Designing a minibinder against a Microvirga DUF6894 domain-containing protein

This site on the DUF6894 domain-containing protein from Microvirga poses a problem of mixed chemistry. Across a helix, strands and loops, acidic and basic side chains lie beside hydrophobic ones, so a binder residue that approaches one kind often meets another.

Target sequence: MPLFYFDVIEDEKVIRDDHGVEYPDLEAAESEAARSAAEIGHDRFTKGNAREITVQVKDENRYLLLTVSVVMTVRKTVRALA

Starting binder, 69 residues: MIVPPEVRSNGRTMFIDFDLSLSPEERERQARETVRRLREEMGPSKVRILYRRDDAGDVVALYVLRLSQ

The predicted pose of the binder on its target:
């Protein structure tokens, strides 16, 4: 099975995947990247530590194949109540 | 006194936060031991482990992603 690398970007901080994981095809790798992004985002967003998680899926030569991004947006439409 | 890392889970992902009051060297040692134990217990092909580091390059957490294969 082809080897894929899954680097994670939290806002602007890059977390490199030094190990990689084999998947049958890019569609399987994309599904894992999406789930990883969502699960990491849930943890980081609810702690207020990040607003965007991106997973970069790269081939065995570290060539970028696709990205999956999960973004939390907060819009404040009222002034403070005081 | 040494404080053990905190562990949280969400789905197939485990989050391990290290005690930032420990020296960077102690956090790195704990991280390496944790990774070694997890790979041994779960199987190296069954887990993807990422090091989250601060701006100085010092480890602050691990993301442990259990693979669905």
């Amino acid at each position: 099975m082809p080897l894929f690398y899954f680097d994670v970007i939290e806002d602007e901080k890059v977390i490199r995947d030094d190990h990689g994981v084999e998947y049958p095809d890019l569609e399987a790798a994309e599904s894992e990247a999406a789930r990883s992004a969502a699960e990491i985002g849930h943890d980081r967003f609810t702690k207020g530590n990040a607003r965007e998680i991106t997973v970069q899926v790269k081939d065995e030569n570290r060539y970028l194949l696709l990205t999956v991004s999960v973004v939390m947006t907060v819009r404040k439409t009222v002034r403070a109540l005081a | 006194m040494i404080v053990p890392p905190e562990v949280r889970s969400n789905g197939r992902t485990m989050f391990i936060d290290f005690d930032l009051s420990l020296s960077p060297e102690e956090r790195e040692r704990q991280a390496r031991e944790t990774v070694r134990r997890l790979r041994e217990e779960m199987g190296p092909s069954k887990v993807r482990i990422l090091y989250r580091r601060d701006d100085a390059g010092d480890v602050v957490a691990l993301y442990v992603l259990r693979l669905s294969q």

Every statement about binding here rests on a prediction, with structures and outcomes alike computed rather than measured. Each step makes swaps in the best binder so far, called the reference.

1. Q: Binder Asn10, on strand 1, lies against target Glu39 and His42 and hydrogen-bonds to the Glu39 backbone. Binder Tyr51, on strand 3, grazes target Ile15. What follows from Asn10 to Val and Tyr51 to His? A: Computed binding goes up sharply, and both swaps enter the reference. Val10 keeps the same neighbours without the hydrogen bond, while His51 stays marginal. A compact hydrophobic group may suit this patch of helix, though neither swap is tested alone.

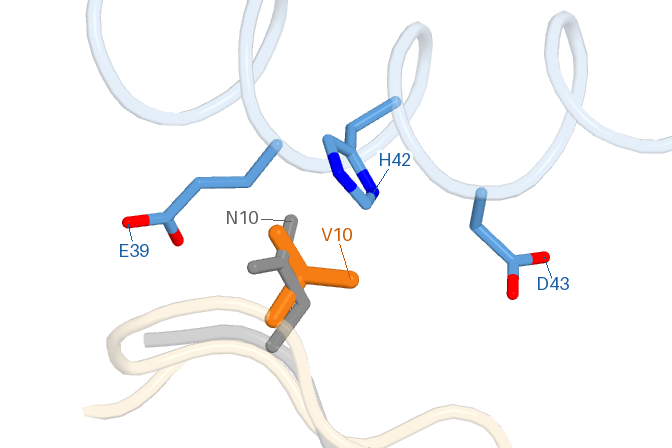
Asn10 to Val beside target Glu39, His42 and Asp43, with the old side chain gray, the new one orange and target residues blue. These views use one predicted model apiece and draw its polar contacts as dashes; a bond that most other predictions lack is treated as absent in the text.

2. Q: Binder Arg39, on helix 1, brushes target His19. Binder Arg52, on strand 3, forms a salt bridge with target Glu10 and rests on Ile15, near Arg44. How do Arg39 to Tyr and Arg52 to Glu fare? A: Computed binding goes down. Tyr39 remains peripheral. Glu52 pairs with target Lys13 and Arg44 but faces negative Glu10, and binder Asp55 loses its bridge to Lys13. Repulsion and competition may outweigh the new pairs.

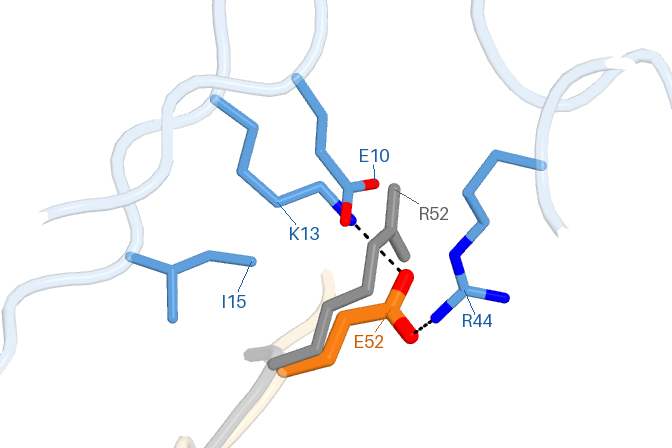
Arg52 to Glu among target Glu10, Lys13, Ile15 and Arg44.

3. Q: Binder Val10 touches target Glu39 and His42, and binder Asp55, in a loop, pairs with target Lys13. What happens with Val10 to Glu and Asp55 to Ile? A: Computed binding drops steeply. No reliable bound arrangement emerges, so the explanation is tentative: an acid beside target Glu39 could be repelled, and isoleucine cannot keep the salt bridge.

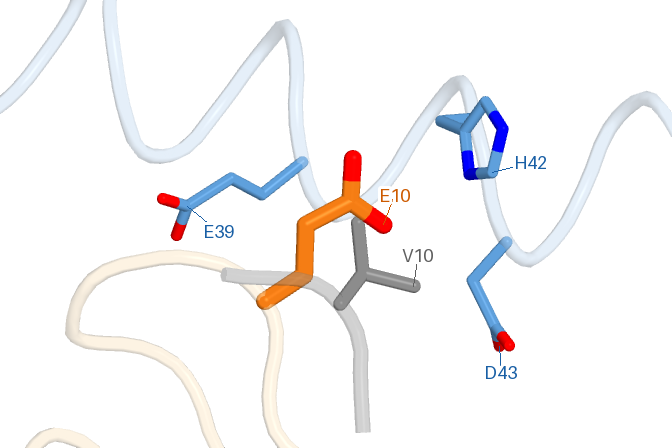
Val10 to Glu near target Glu39, His42 and Asp43.

4. Q: Binder Val10 sits against target Glu39 and His42, while the binder's loop residue Leu67 meets target Val21. What do Val10 to Ala and Leu67 to Tyr do? A: They lower computed binding. Ala10 keeps both neighbours, and Tyr67 reaches target Tyr23 as well as Val21. Alanine may fill its space less well, but the contacts alone do not explain the decline.

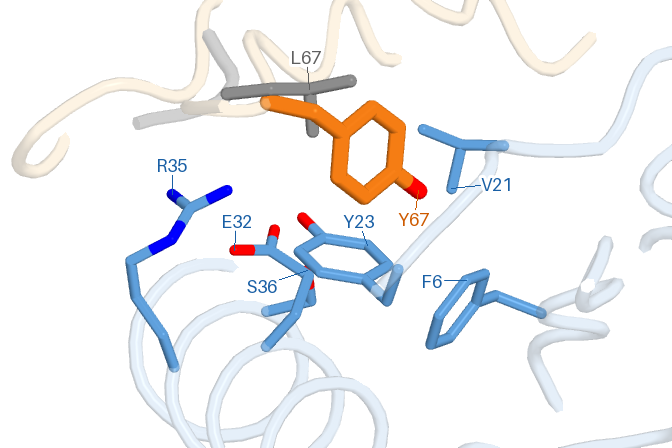
Leu67 to Tyr with surrounding target residues, including Val21 and Tyr23.

5. Q: Binder Tyr63, on strand 4, hydrogen-bonds to target Glu10 and covers Ile15 and Ile40. What comes of Tyr63 to Arg, with Val10 to Asn at the contact with target Glu39 and His42? A: Computed binding goes far down, and the binder cannot be placed with confidence. Both swaps put polar groups where hydrophobic surface was, so either could be responsible.

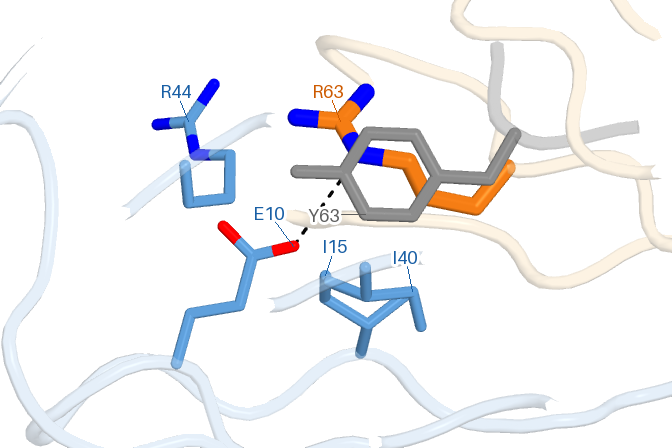
Tyr63 to Arg among target Glu10, Ile15, Ile40 and Arg44.

6. Q: Binder Arg48, on strand 3, lies on target Phe6 and Val21 and hydrogen-bonds to Ser36 and the Phe6 backbone. The binder's loop residue Asp54 skims target Lys13. What about Arg48 to Lys and Asp54 to Tyr? A: The fall in computed binding is large, with no dependable model of the complex. Lysine keeps the charge but lacks arginine's flat, branched hydrogen-bonding group, which may matter here. Tyr54 could also contribute.

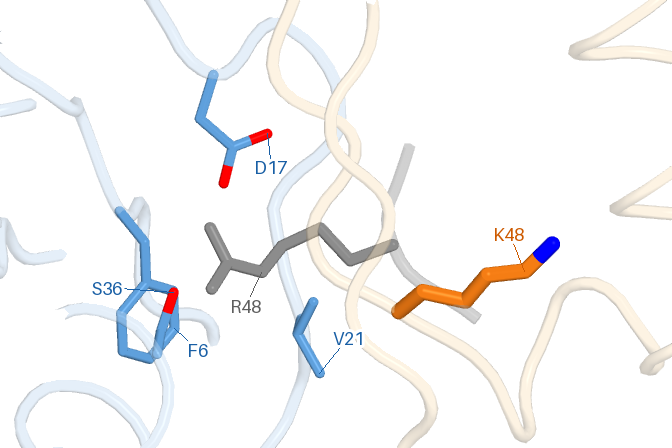
Arg48 to Lys near target Phe6, Asp17, Val21 and Ser36.

7. Q: The binder's loop residue Arg12 leans on like-charged target Arg35 and makes a backbone hydrogen bond to Glu39. Binder Ser68, also in a loop, has no lasting contact. How do Arg12 to Phe and Ser68 to Met compare? A: Computed binding declines. Phe12 keeps the packing and backbone bond, and Met68 just reaches target Arg35. Removing an apparent repulsion brings no net gain, for reasons the contacts leave unclear.

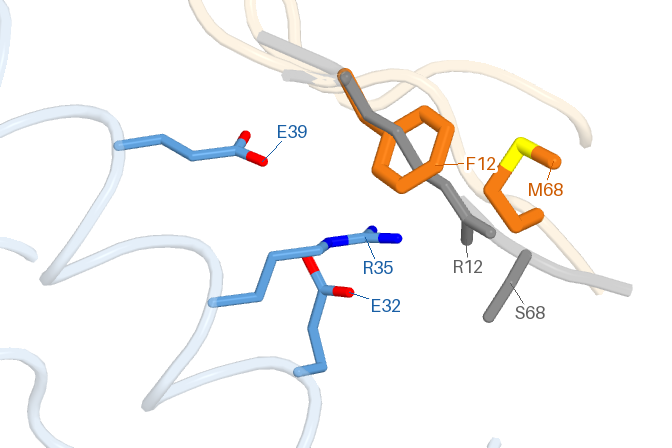
Arg12 to Phe and Ser68 to Met near target Glu32, Arg35 and Glu39.

8. Q: Binder Arg39 grazes target His19, binder Arg52 meets target Glu10 and Ile15, and binder Leu65, on strand 4, touches target Ser36. What results from Arg39 to Tyr, Arg52 to Lys and Leu65 to Phe? A: Computed binding goes up, and all three join the reference. Tyr39 and Lys52 preserve the earlier contacts, while Phe65 adds target Ile40. That hydrophobic contact is a plausible but unisolated cause. Meanwhile, binder Thr13 loses its packing against target Glu39, and binder Arg48 its bond to target Ser36.

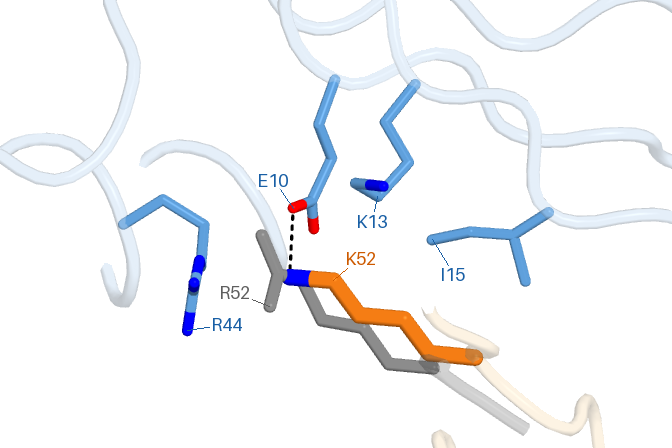
Arg52 to Lys among target Glu10, Lys13, Ile15 and Arg44.

9. Q: Binder Arg12 contacts target Arg35 and Glu39, and binder Phe15, on strand 2, rests on target Ile40 and Asp43. What is the effect of Arg12 to Ser and Phe15 to Trp? A: Computed binding falls sharply. Ser12 keeps only the backbone bond, Trp15 spreads onto target Glu39 and Arg44, and binder Arg48 trades a bridge with target Asp17 for a bond to Ser36. Lost packing or tryptophan's bulk may unsettle the fit.

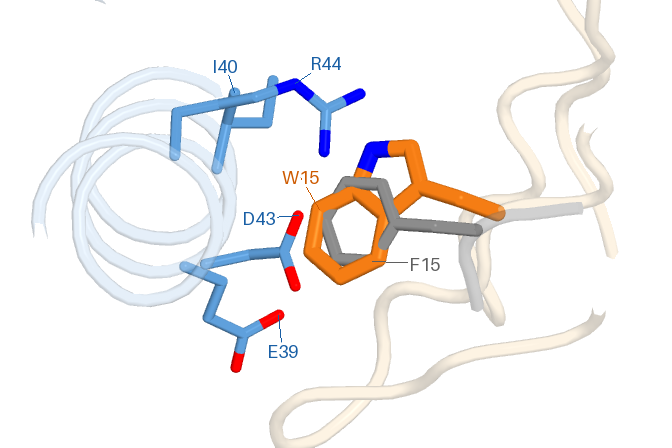
Phe15 to Trp beside target Glu39, Ile40, Asp43 and Arg44.

10. Q: Binder Arg53, on strand 3, only brushes target Lys13, and binder Ser68 has no steady partner. Where do Arg53 to Glu and Ser68 to Ala lead? A: Computed binding rises, making this the reference. Glu53 forms a backbone hydrogen bond to target Lys13, while Ala68 stays free. Binder Glu6 and Asp17 gain bridges to target Lys47 and Arg44 respectively, and binder Arg48 reaches target His19. Less positive charge near target Lys13 may let the whole binder settle.

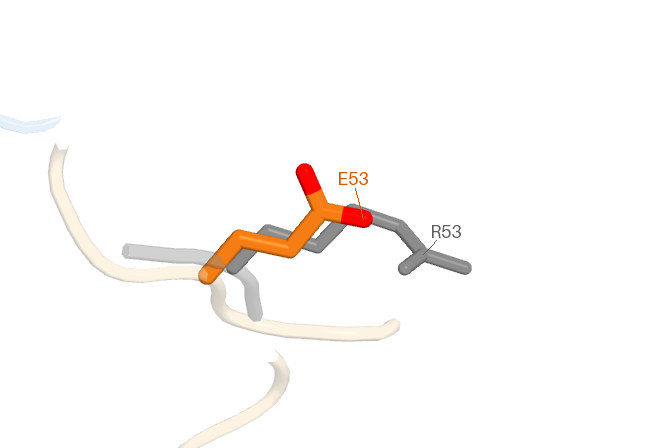
Arg53 to Glu, with no target residue near enough to draw.

11. Q: On strand 3, binder Leu50 covers target Ile15 and Asp17, and binder Lys52 meets target Glu10 and Ile15. What follows from Leu50 to Pro and Lys52 to Arg? A: Computed binding goes down heavily. Arg52 keeps lysine's contacts, but Pro50 retains only target Ile15. Binder Glu6 and Tyr63 lose hold of target Lys47 and Arg44 respectively. Proline, which lacks a backbone amide hydrogen, may distort the strand.

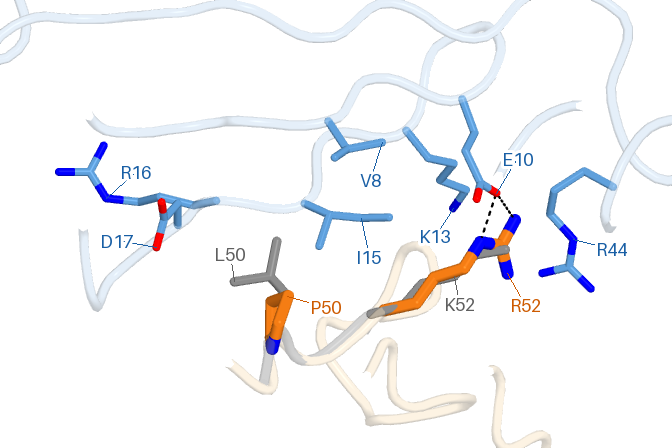
Leu50 to Pro and Lys52 to Arg near target Glu10, Ile15, Asp17 and Arg44.

12. Q: Binder Asp17, on strand 2, pairs with target Arg44 near Asp43, while binder Leu50 touches the target's Ile15 and Asp17. How do Asp17 to Pro and Leu50 to Ile fare? A: A large drop in computed binding follows, and the binder's placement is uncertain. Proline cannot form the salt bridge and may disturb the sheet, though isoleucine's different branching could also play a part.

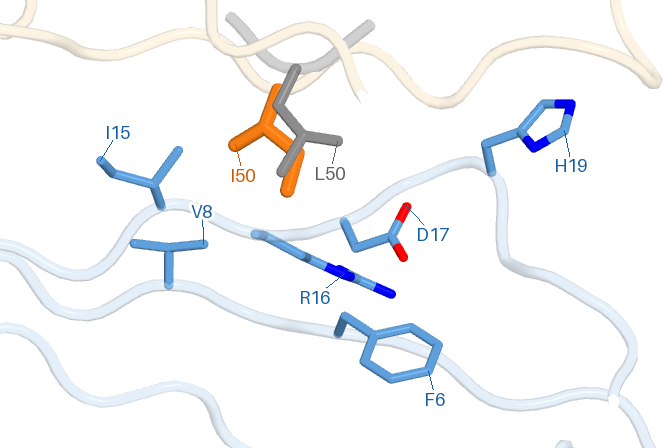
Leu50 to Ile amid target residues including Val8, Ile15 and Asp17.

13. Q: Binder Val10 now touches target Glu39, His42 and Asp43, binder Leu50 covers target Ile15 and Asp17, and binder Arg66, on strand 4, skims target Arg35. What do Val10 to Phe, Leu50 to Pro and Arg66 to His do? A: Computed binding goes down. Phe10 loses target Asp43, Pro50 loses target Asp17, and His66 has no stable contact. Binder Glu53 also loses its backbone bond, consistent with a disturbed strand. Why the decline is milder than in step 11 is unclear.

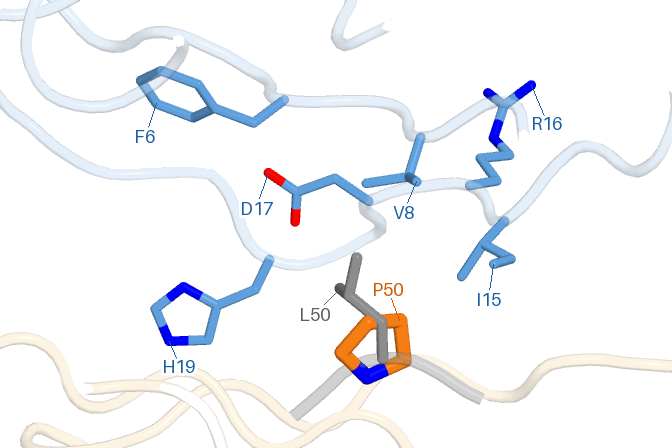
Leu50 to Pro amid target residues including Phe6, Ile15 and Asp17.

14. Q: Binder Arg12 leans on target Arg35, and both it and binder Thr13, on strand 2, make backbone hydrogen bonds to target Glu39. The threonine side chain bonds there too. What about Arg12 to Phe with Thr13 to His? A: Computed binding plunges, leaving no trustworthy arrangement. Phe12 accompanies a smaller decline in step 7, so suspicion falls on losing the threonine hydroxyl, although the reference differs.

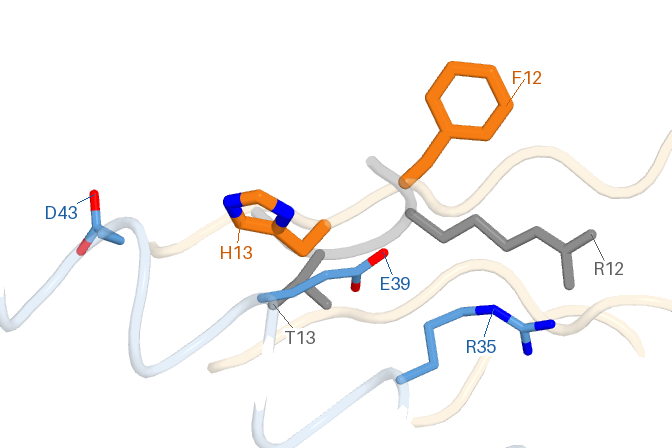
Arg12 to Phe and Thr13 to His beside target Arg35, Glu39 and Asp43.

15. Q: Binder Glu6, on strand 1, pairs with target Lys47, and binder Asp54 grazes target Lys13. What happens with Glu6 to Ala and Asp54 to Phe? A: Computed binding ends up much lower. Ala6 loses contact, and although Phe54 gains a backbone bond to target Lys13, binder Asp55 loses its bridge there. Leaving both target lysines without these partners probably costs more than the bond returns.

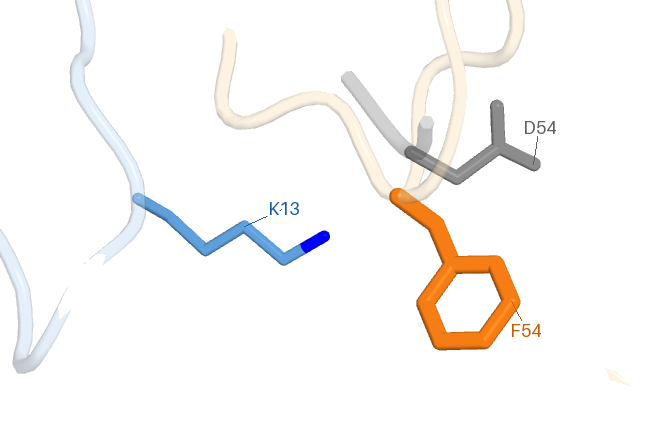
Asp54 to Phe beside target Lys13.

16. Q: Binder Arg8, on strand 1, bridges to target Asp43 and lies along Lys47, near Arg44. Binder Val10 touches target Glu39, His42 and Asp43. What comes of Arg8 to Tyr and Val10 to Asn? A: They send computed binding far down. Tyr8 keeps only target Lys47, Asn10 touches only target Glu39, bonding to its backbone, and binder Glu6 loses its bridge. Both swapped positions abandon target Asp43, a likely part of the cost.

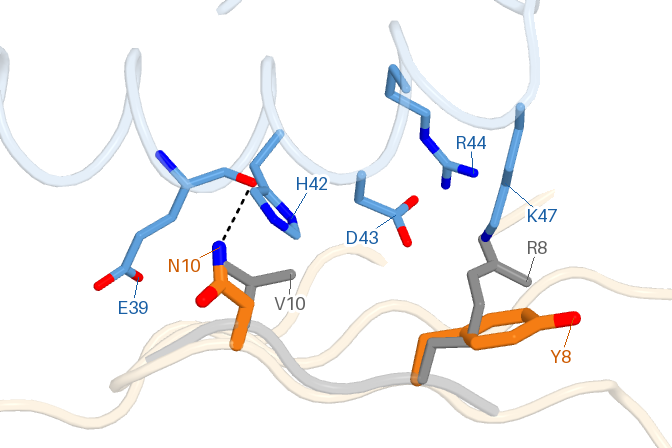
Arg8 to Tyr and Val10 to Asn along target Glu39, His42, Asp43, Arg44 and Lys47.

17. Q: Binder Phe15 rests on target Ile40 and Asp43, and binder Asp17 pairs with target Arg44. How do Phe15 to Arg and Asp17 to Glu compare? A: Computed binding decreases greatly. Glu17 keeps the pairing, while Arg15 bridges to target Asp43 but leaves Ile40 and presses against positive Arg44. Binder Glu6 and Tyr63 also lose polar contacts. The new salt bridge seems a poor replacement for aromatic packing.

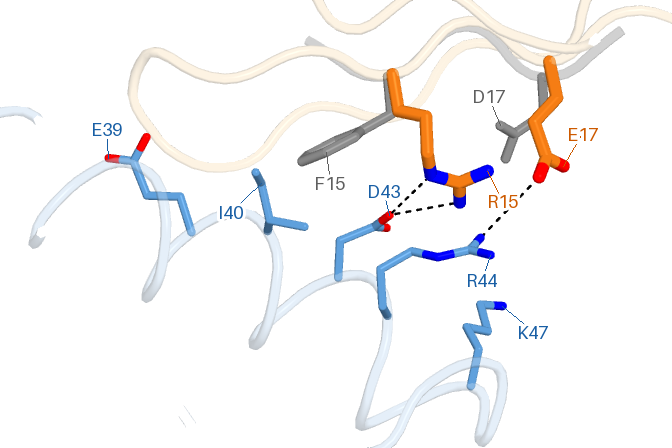
Phe15 to Arg and Asp17 to Glu near target Ile40, Asp43 and Arg44.

18. Q: Binder Arg48 lies on target Phe6, His19 and Val21 and pairs with target Asp17. Binder Tyr63 covers target Ile15, Ile40 and Arg44, hydrogen-bonding to Glu10 and Arg44. What results from Arg48 to Gln and Tyr63 to Arg? A: Computed binding goes down steeply, with no convincing complex. Lost charge at one position and a lost ring at the other are both plausible causes, and their shares cannot be separated.

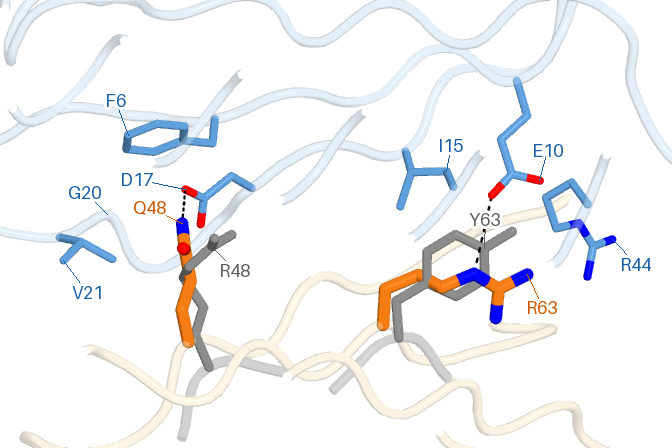
Arg48 to Gln and Tyr63 to Arg near target Phe6, Glu10, Ile15, Asp17, Val21 and Arg44.

19. Q: Binder Ile49, on strand 3, has no regular contact, binder Leu50 covers target Ile15 and Asp17, and binder Asp55 pairs with target Lys13. Where do Ile49 to Phe, Leu50 to Tyr and Asp55 to Asn lead? A: Computed binding falls. Phe49 stays uninvolved, and Tyr50 adds target Val8 plus hydrogen bonds to target Asp17 and the Phe6 backbone. However, binder Asn55, Glu6 and Arg48 are left without salt bridges, which may outweigh those gains.

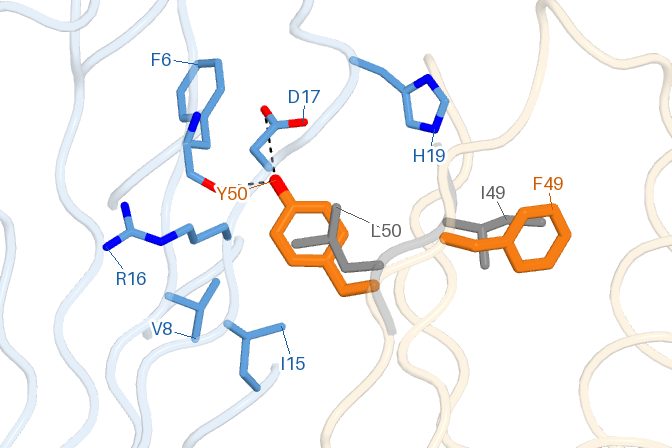
Ile49 to Phe and Leu50 to Tyr near target Phe6, Val8, Ile15 and Asp17.

The best design is the reference from step 10, with a confidently predicted interface and computed binding far above the start. It carries Asn10 to Val, Arg39 to Tyr, Tyr51 to His, Arg52 to Lys, Arg53 to Glu, Leu65 to Phe and Ser68 to Ala.

Final sequence: MIVPPEVRSVGRTMFIDFDLSLSPEERERQARETVRRLYEEMGPSKVRILHKEDDAGDVVALYVFRLAQ

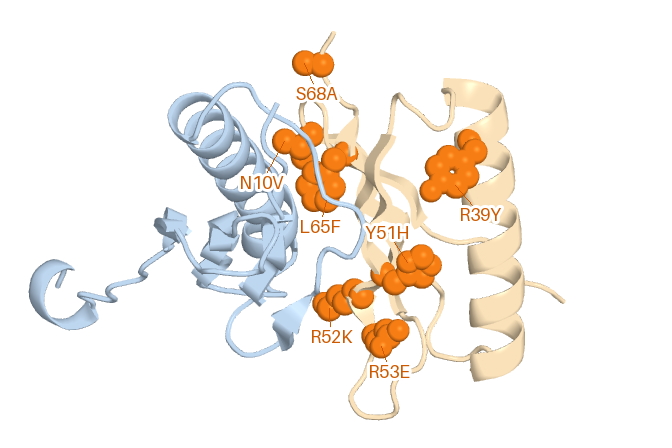
The final complex, with the target pale blue, the binder pale orange and side chains that differ from the start as orange spheres.

What does this target want from a binder? Because swaps come in groups, each preference is an inference. The predictions favor hydrophobic cover for target Ile15 and Ile40, supplied by binder Phe15, Leu50, Tyr63 and Phe65, with the tyrosine also providing hydrogen bonds. Along the target helix, they favor a compact valine at binder position 10, with binder Arg12 and Thr13 holding target Glu39. Arginine at binder position 48 combines packing with a bridge to target Asp17.

Around that centre, the predictions favor matched charges: binder Glu6 with target Lys47, binder Arg8 with target Asp43, binder Asp17 with target Arg44, binder Lys52 with target Glu10, and binder Asp55 with target Lys13. They disfavor proline in the binder's contacting strands, arginine in place of its central aromatics, polar residues at position 10 and an acid at position 52. Extra contacts tend not to raise computed binding when existing packing or salt bridges are lost along the way.